# Fitting a minibinder to regulatory protein Cro

The starting design is an 85-residue helical minibinder that rests its second helix against regulatory protein Cro from Pseudomonadota. All structures here are models, and every outcome is predicted from them rather than measured.

Target sequence: MLKSDVKKYYGSFVKAAQALGVSPSAISQWGDVIPEKQAYRLENLTRGKLSVDLSLYSKDSDISASATE

Starting design: NLPVDLSGFSPEEQYFLRRVIMVARRIPGIYKKREGLTDDVYDDAVEYMANVYIEKLYRDPRIMRKSDAQLYRAISRRIARIFSQ

Predicted starting complex, target first:
């Protein structure tokens, strides 16, 4: 799941932060590929309108994700 | 240059919304220095506050009577709640 996909869906990283229950500062720590745990949370919250693309998260789902989850 | 399109508003409304934007740029700037916000999140916070006041203006045009000090206090409180998650 790309950070840009999250922005397109919510229209704002402030709204995305509110949906996840995180500070907007935590989203600033995301790379272009968001942390995998947050991607699964967003897939669930959006009922599949945002989806996890496993090809972005190699074999090391919790290790190779963005700096913060 | 502006976080929202003001072309659909009257000159009086545009003046008010520019006051809102000016205040909204200052307050998330404090969090940008303290929290290390990226520009994309900072710009979204400014746009978010502008949209809040567009909605308030739609509901009650008397919001335009708020002083800059009143706007600063109100916007500061809302931004603080957003970043306290």
């Amino acid at each position: 799941m790309l950070k840009s996909d999250v922005k397109k869906y919510y229209g704002s990283f402030v709204k995305a932060a509110q949906a996840l229950g995180v500070s907007p500062s935590a989203i600033s720590q995301w790379g272009d590929v968001i942390p995998e745990k947050q991607a699964y949370r967003l897939e669930n919250l959006t009922r599949g309108k945002l989806s996890v693309d496993l090809s972005l998260y190699s074999k090391d789902s919790d290790i190779s994700a963005s700096a913060t989850e | 240059n502006l976080p929202v399109d003001l072309s659909g508003f009257s000159p009086e409304e545009q003046y008010f919304l520019r006051r809102v934007i000016m205040v909204a740029r200052r307050i998330p700037g404090i969090y940008k220095k303290r929290e290390g916000l990226t520009d994309d999140v900072y710009d979204d916070a400014v746009e978010y506050m502008a949209n809040v006041y567009i909605e308030k203006l739609y509901r009650d045009p008397r919001i335009m009577r708020k002083s800059d000090a009143q706007l600063y206090r109100a916007i500061s409180r809302r931004i603080a709640r957003i970043f306290s998650q």

On binder helix 2, Asp40 and Asp44 pair with target Lys3 and Lys7, while Val41 sits among target Phe13, Pro24, Ile27 and Ser28. The preceding binder loop runs along target Ser25 and Ser28, and helix 4 leans on target Val14 and Pro24. Each mutant is built from and compared with the best design so far, called the parent.

## Helix 1 and the flanks of the interface

Phe16Leu changes a helix 1 residue with no steady target contact. Computed binding goes up, and the mutant becomes the parent. Leucine does not engage Cro either, so any benefit is presumably indirect.

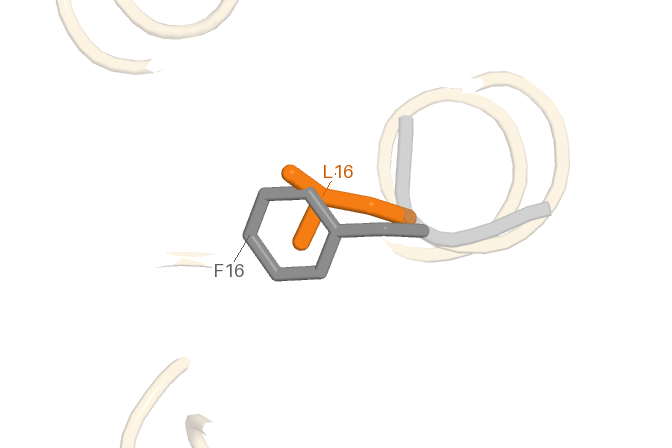
Phe16Leu, with the old side chain gray and the new one orange; target residues, blue in other close-ups, are too distant to appear. These views use one predicted model apiece and draw its polar contacts as dashes; the text follows the consensus of the predictions, so the two can differ.

Gly36Gln/Phe83Val alters a loop glycine that grazes target Ser28 and Gln29, and a helix 4 ring resting on target Pro24. The predicted effect is strongly negative, with no reliable placement on Cro. Lost loop flexibility or reduced cover for the proline could be responsible.

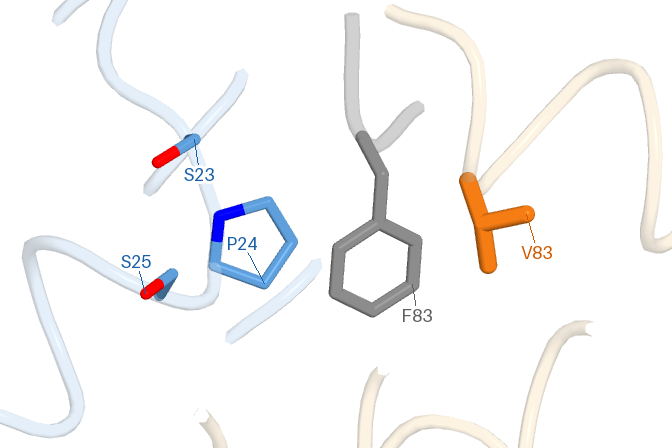
Phe83Val beside target Ser23, Pro24 and Ser25.

## Along helix 2

Asp44Ile replaces a carboxylate that forms a salt bridge with target Lys7 and hydrogen bonds with target Ser12 and the backbone of Phe13 and Val14. Computed binding falls sharply. The model finds no convincing arrangement, probably because isoleucine can make none of these polar interactions.

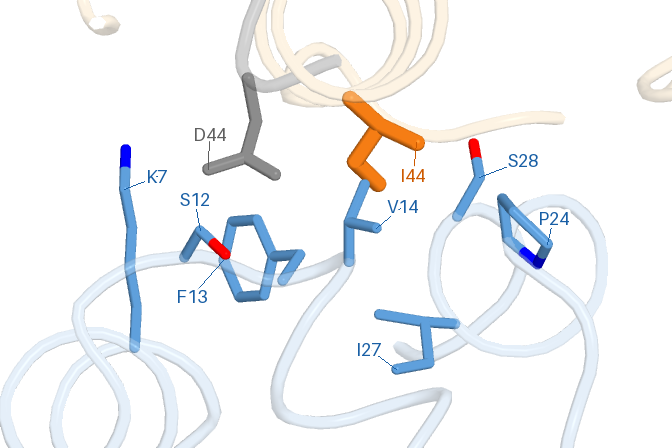
Asp44Ile with target Lys7, Ser12, Phe13 and Val14.

Glu47Tyr changes a residue that only brushes target Lys7. The calculation strongly disfavors it, and the binder's position becomes uncertain. So light a contact hardly explains this, though negative charge near the lysine may matter.

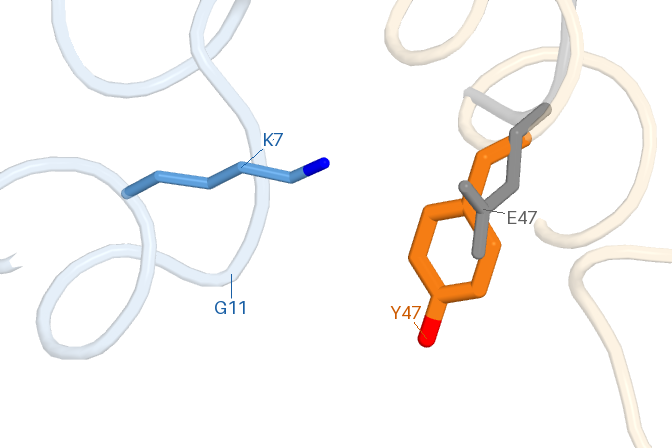
Glu47Tyr near target Lys7 and Gly11.

In Tyr48Leu/Ile82Trp, the original tyrosine lies against target Val14 and Lys15, and the isoleucine against target Val14 and Pro24. This mutant is far inferior by the score and has no dependable binding mode. Shrinking one side chain while enlarging the other may spoil their shared fit around the valine.

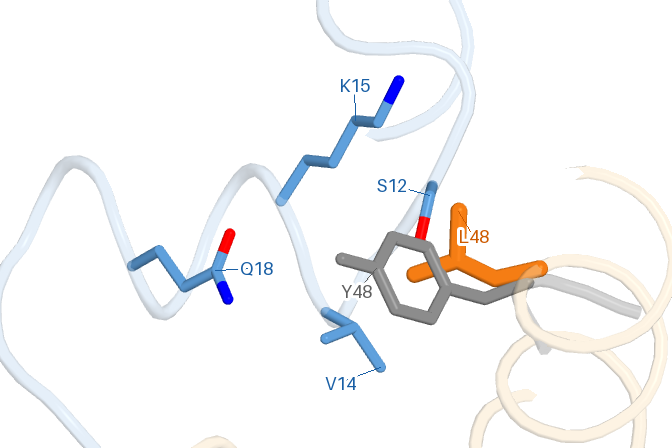
Tyr48Leu with target Ser12, Val14, Lys15 and Gln18.

Tyr48Asp alone takes the same ring away from target Val14 and Lys15. Computed binding goes down. The aspartate still touches the valine and hydrogen bonds to target Ser12, while binder Asp44 loses its bond to that serine. The new bond apparently cannot repay the loss of the ring's broad surface.

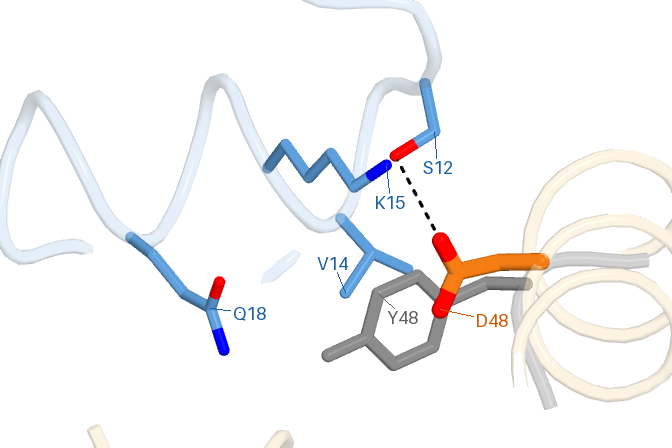
Tyr48Asp beside target Ser12, Val14 and Lys15.

Asp44Leu returns to the aspartate that links target Lys7, Ser12 and the adjoining backbone. The mutant is expected to be a much weaker binder, and it cannot be placed reliably. Like isoleucine, leucine offers neither charge nor hydrogen bond acceptors, the likely problem for both.

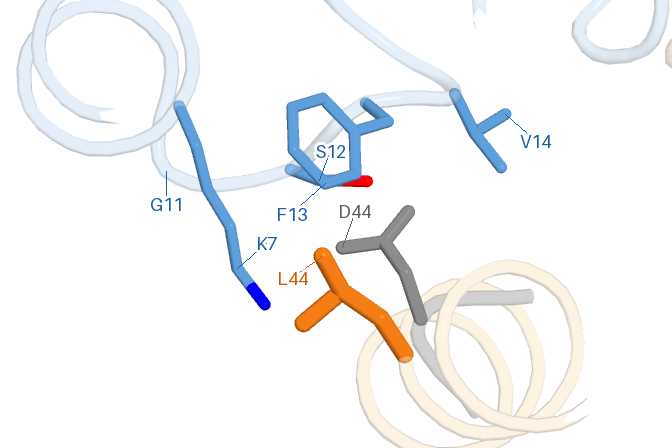
Asp44Leu laid onto the parent's pose, with target Lys7, Ser12, Phe13 and Val14.

Asp40Asn edits the residue that pairs with target Lys3 and leans on target Phe13. The predicted effect is large and negative, leaving the complex poorly defined. Asparagine is nearly the same size but neutral, which suggests that the charge is what counts.

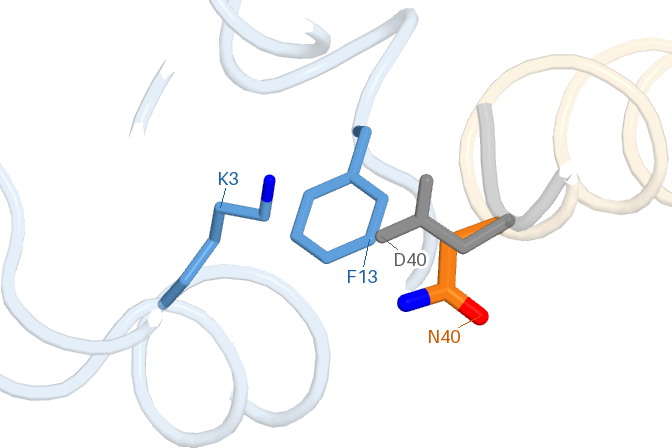
Asp40Asn with target Lys3 and Phe13.

## Position 45, the loop and the supporting helices

Asp43Glu/Ala45Ile combines a position lacking steady target contact with an alanine that just reaches target Val14. The calculation favors the pair, and both edits are carried forward. Ile45 now rests against target Val14 and Pro24, Glu43 makes no lasting contact, and binder Asp44 loses its bond to target Ser12. Added nonpolar contact may help, but the two edits' contributions cannot be separated.

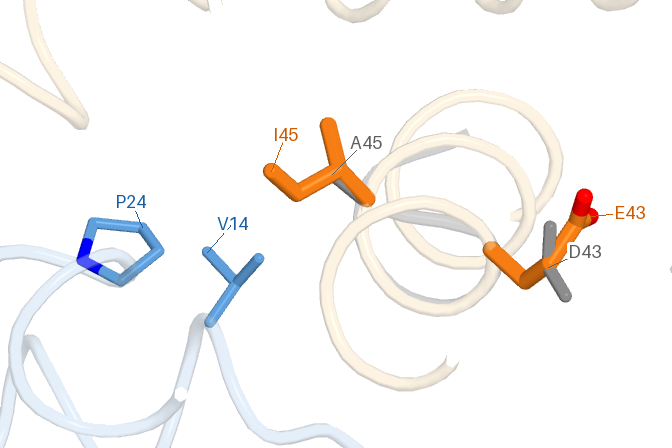
Asp43Glu/Ala45Ile with target Val14 and Pro24.

Pro28Leu changes another helix 1 residue with no regular partner on Cro. It is superior by the score and gives the new parent. Leucine adds no target contact, and binder Asp40 loses touch with target Phe13, so the contacts do not explain the gain. Removing a proline may steady the helix.

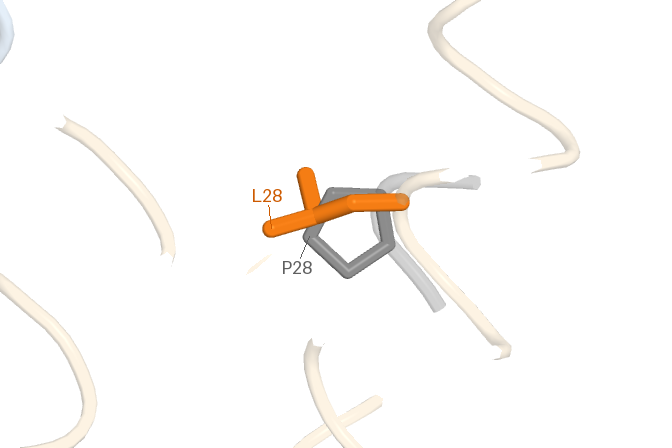
Pro28Leu, with no target residue close enough to draw.

Ile45Leu moves the branch point of the side chain touching target Val14 and Pro24. Computed binding drops. Leucine keeps both contacts, but a salt bridge that this parent makes between binder Glu47 and target Lys7 disappears. Leucine's shape may seat the helix less comfortably.

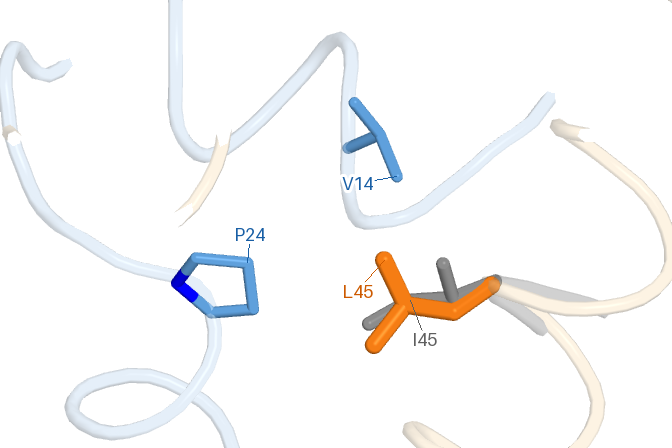
Ile45Leu against target Val14 and Pro24.

Leu37Lys puts a charge on the loop residue lying against target Ser25. This mutant is heavily disfavored by the calculation, with no trustworthy placement. Lysine may give up useful nonpolar packing, and its charge may suit a lysine-bearing target surface poorly.

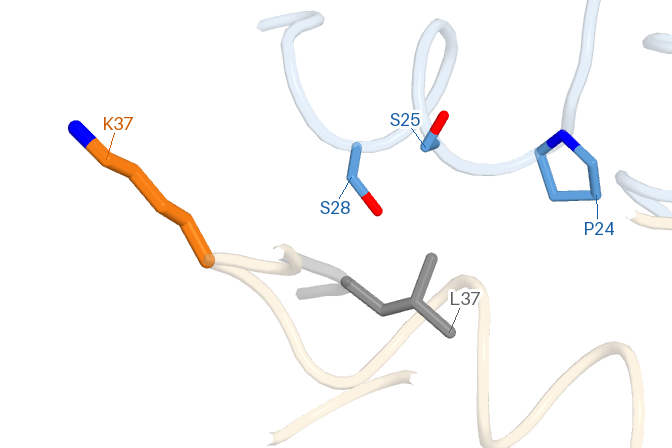
Leu37Lys laid onto the parent's pose, near target Pro24, Ser25 and Ser28.

Ile45Ala/Ile75Met trims the isoleucine on target Val14 and Pro24 and changes a helix 4 residue without steady target contact. The predicted effect is positive, making this the parent. Ala45 only skims the valine, and Met75 stays off the target. Binder Asp40 regains target Phe13 and binder Asp44 its bond to target Ser12, although binder Glu47 loses its salt bridge. Alanine may let helix 2 settle, or methionine may improve internal packing. Either way, neither Ile45 nor that bridge appears essential.

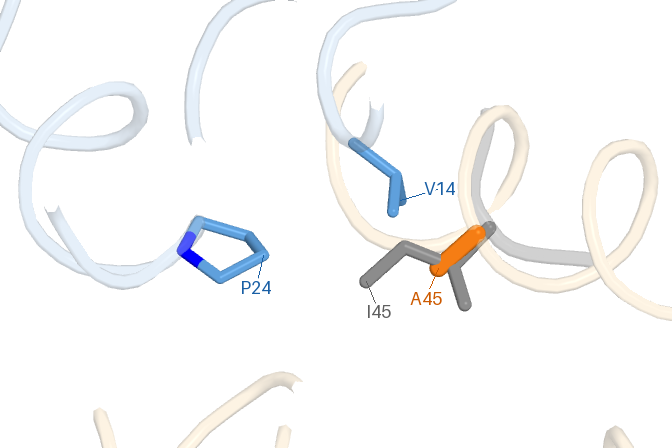
Ile45Ala beside target Val14 and Pro24.

## The center of the interface and its edges

Asp40Tyr/Val41Lys replaces both the partner of target Lys3 and the valine nestled against target Pro24, Ile27 and Ser28. Computed binding goes far down, and no clear binding mode emerges. Removing a salt bridge and pushing a charge into a largely nonpolar site are both plausible causes.

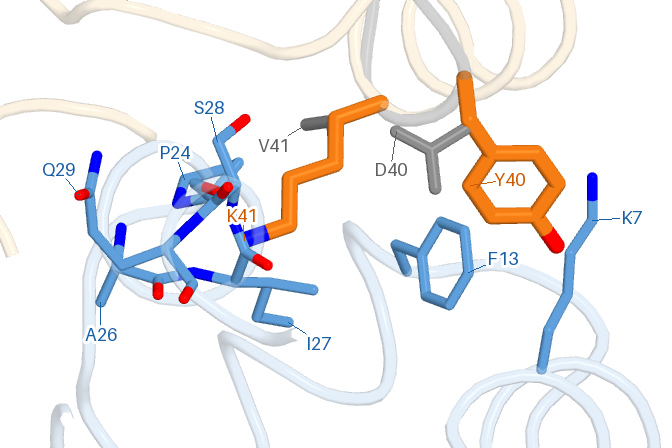
Asp40Tyr/Val41Lys laid onto the parent's pose, with target Phe13, Pro24, Ile27 and Ser28.

Leu37Gln/Asp44Trp changes the loop's contact with target Ser25 along with the aspartate bound to target Lys7 and the nearby backbone. The result is far inferior by the score, and its placement is uncertain. Earlier edits at position 44 suggest that losing the carboxylate would be enough, so glutamine's effect remains unknown.

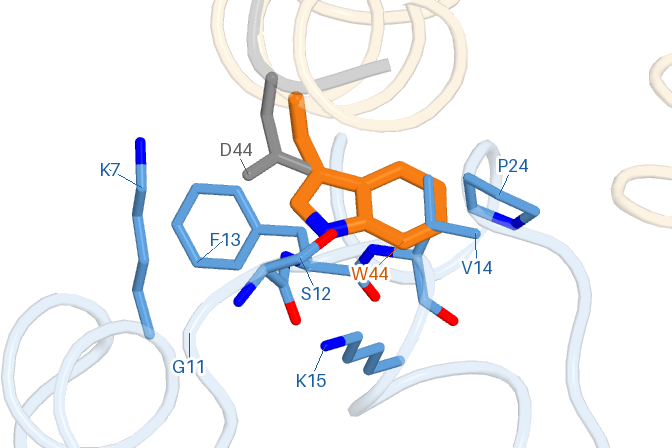
Asp44Trp laid onto the parent's pose, with target Lys7, Ser12, Phe13 and Val14.

Thr38Ser/Ala45Leu alters a loop threonine hydrogen bonded to target Ser28 and the alanine at the edge of target Val14. A weaker binder is expected. Ser38 preserves the bonds and Leu45 reaches target Val14 and Pro24, but binder Asp44 loses its bond to target Ser12 and binder Tyr48 leaves target Lys15. Given Ile45Leu, leucine is the likelier cause, though serine may contribute.

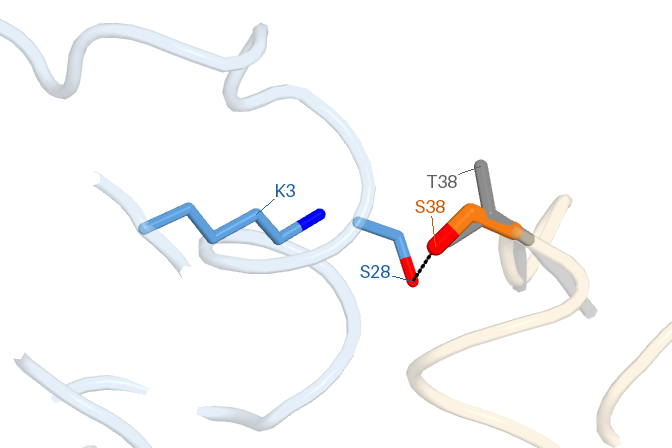
Thr38Ser with target Lys3 and Ser28.

Val41Asn puts an amide where valine meets target Pro24, Ile27 and Ser28. The predicted effect is strongly negative. Asparagine touches target Phe13 and Ser28 but leaves the proline and isoleucine, while binder Asp40 loses both target Lys3 and Phe13. A polar group seems to fit this hollow badly and unsettle its neighbors.

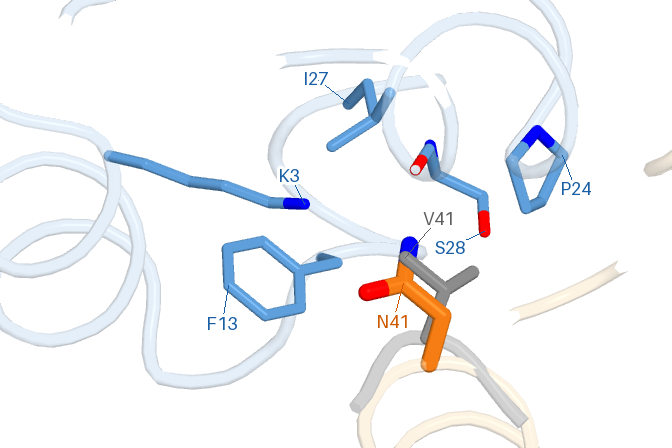
Val41Asn among target Lys3, Phe13, Pro24, Ile27 and Ser28.

Phe83Lys exchanges the ring on target Pro24 for a flexible, charged chain. Computed binding declines. Lysine only grazes target Ser23, and although binder Leu37 now reaches target Pro24 and binder Val41 reaches target Phe13, these contacts apparently do not replace the ring.

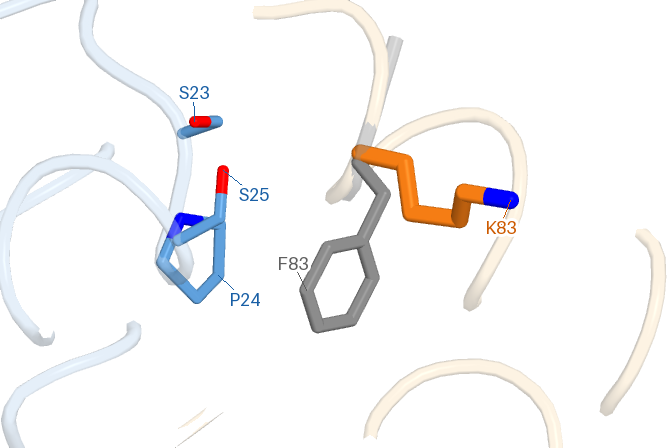
Phe83Lys near target Ser23, Pro24 and Ser25.

## What Cro wants from a binder

The best design overall is Phe16Leu/Pro28Leu/Asp43Glu/Ile75Met, with position 45 back at alanine. Its computed binding is far above that of the starting design, and its interface is confidently predicted.

Final design: NLPVDLSGFSPEEQYLLRRVIMVARRILGIYKKREGLTDDVYEDAVEYMANVYIEKLYRDPRIMRKSDAQLYRAMSRRIARIFSQ

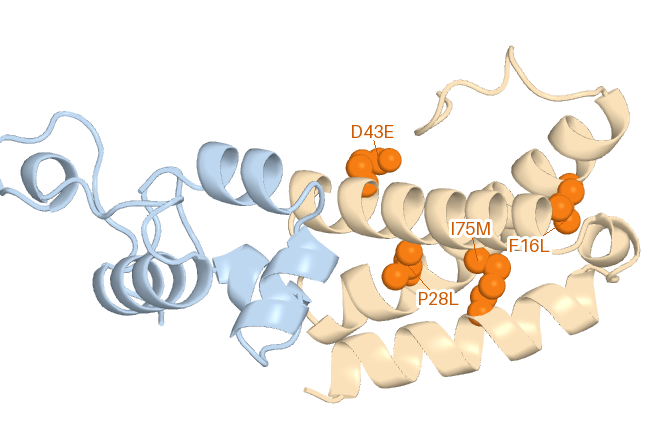
The final complex, with the target pale blue, the binder pale orange and side chains that differ from the start as orange spheres.

None of the retained edits makes steady contact with Cro, so the gains probably come from how the binder supports its existing interface.

Within that interface, the predictions favor aspartates at binder positions 40 and 44, facing target Lys3 and Lys7, with Asp44 also accepting hydrogen bonds from the target backbone. They favor a compact nonpolar side chain at 41 and aromatic rings at 48 and 83, which join binder Ile82 in covering target Val14 and Pro24. In the binder loop, the favored design keeps leucine at 37 and a hydroxyl at 38 for target Ser28. Position 45 accommodates alanine or isoleucine, while both mutants with leucine there are disfavored.

The predictions argue against removing the negative charge at 40, 44 or 47, placing polar side chains at 41, and introducing lysine at 37 or 83.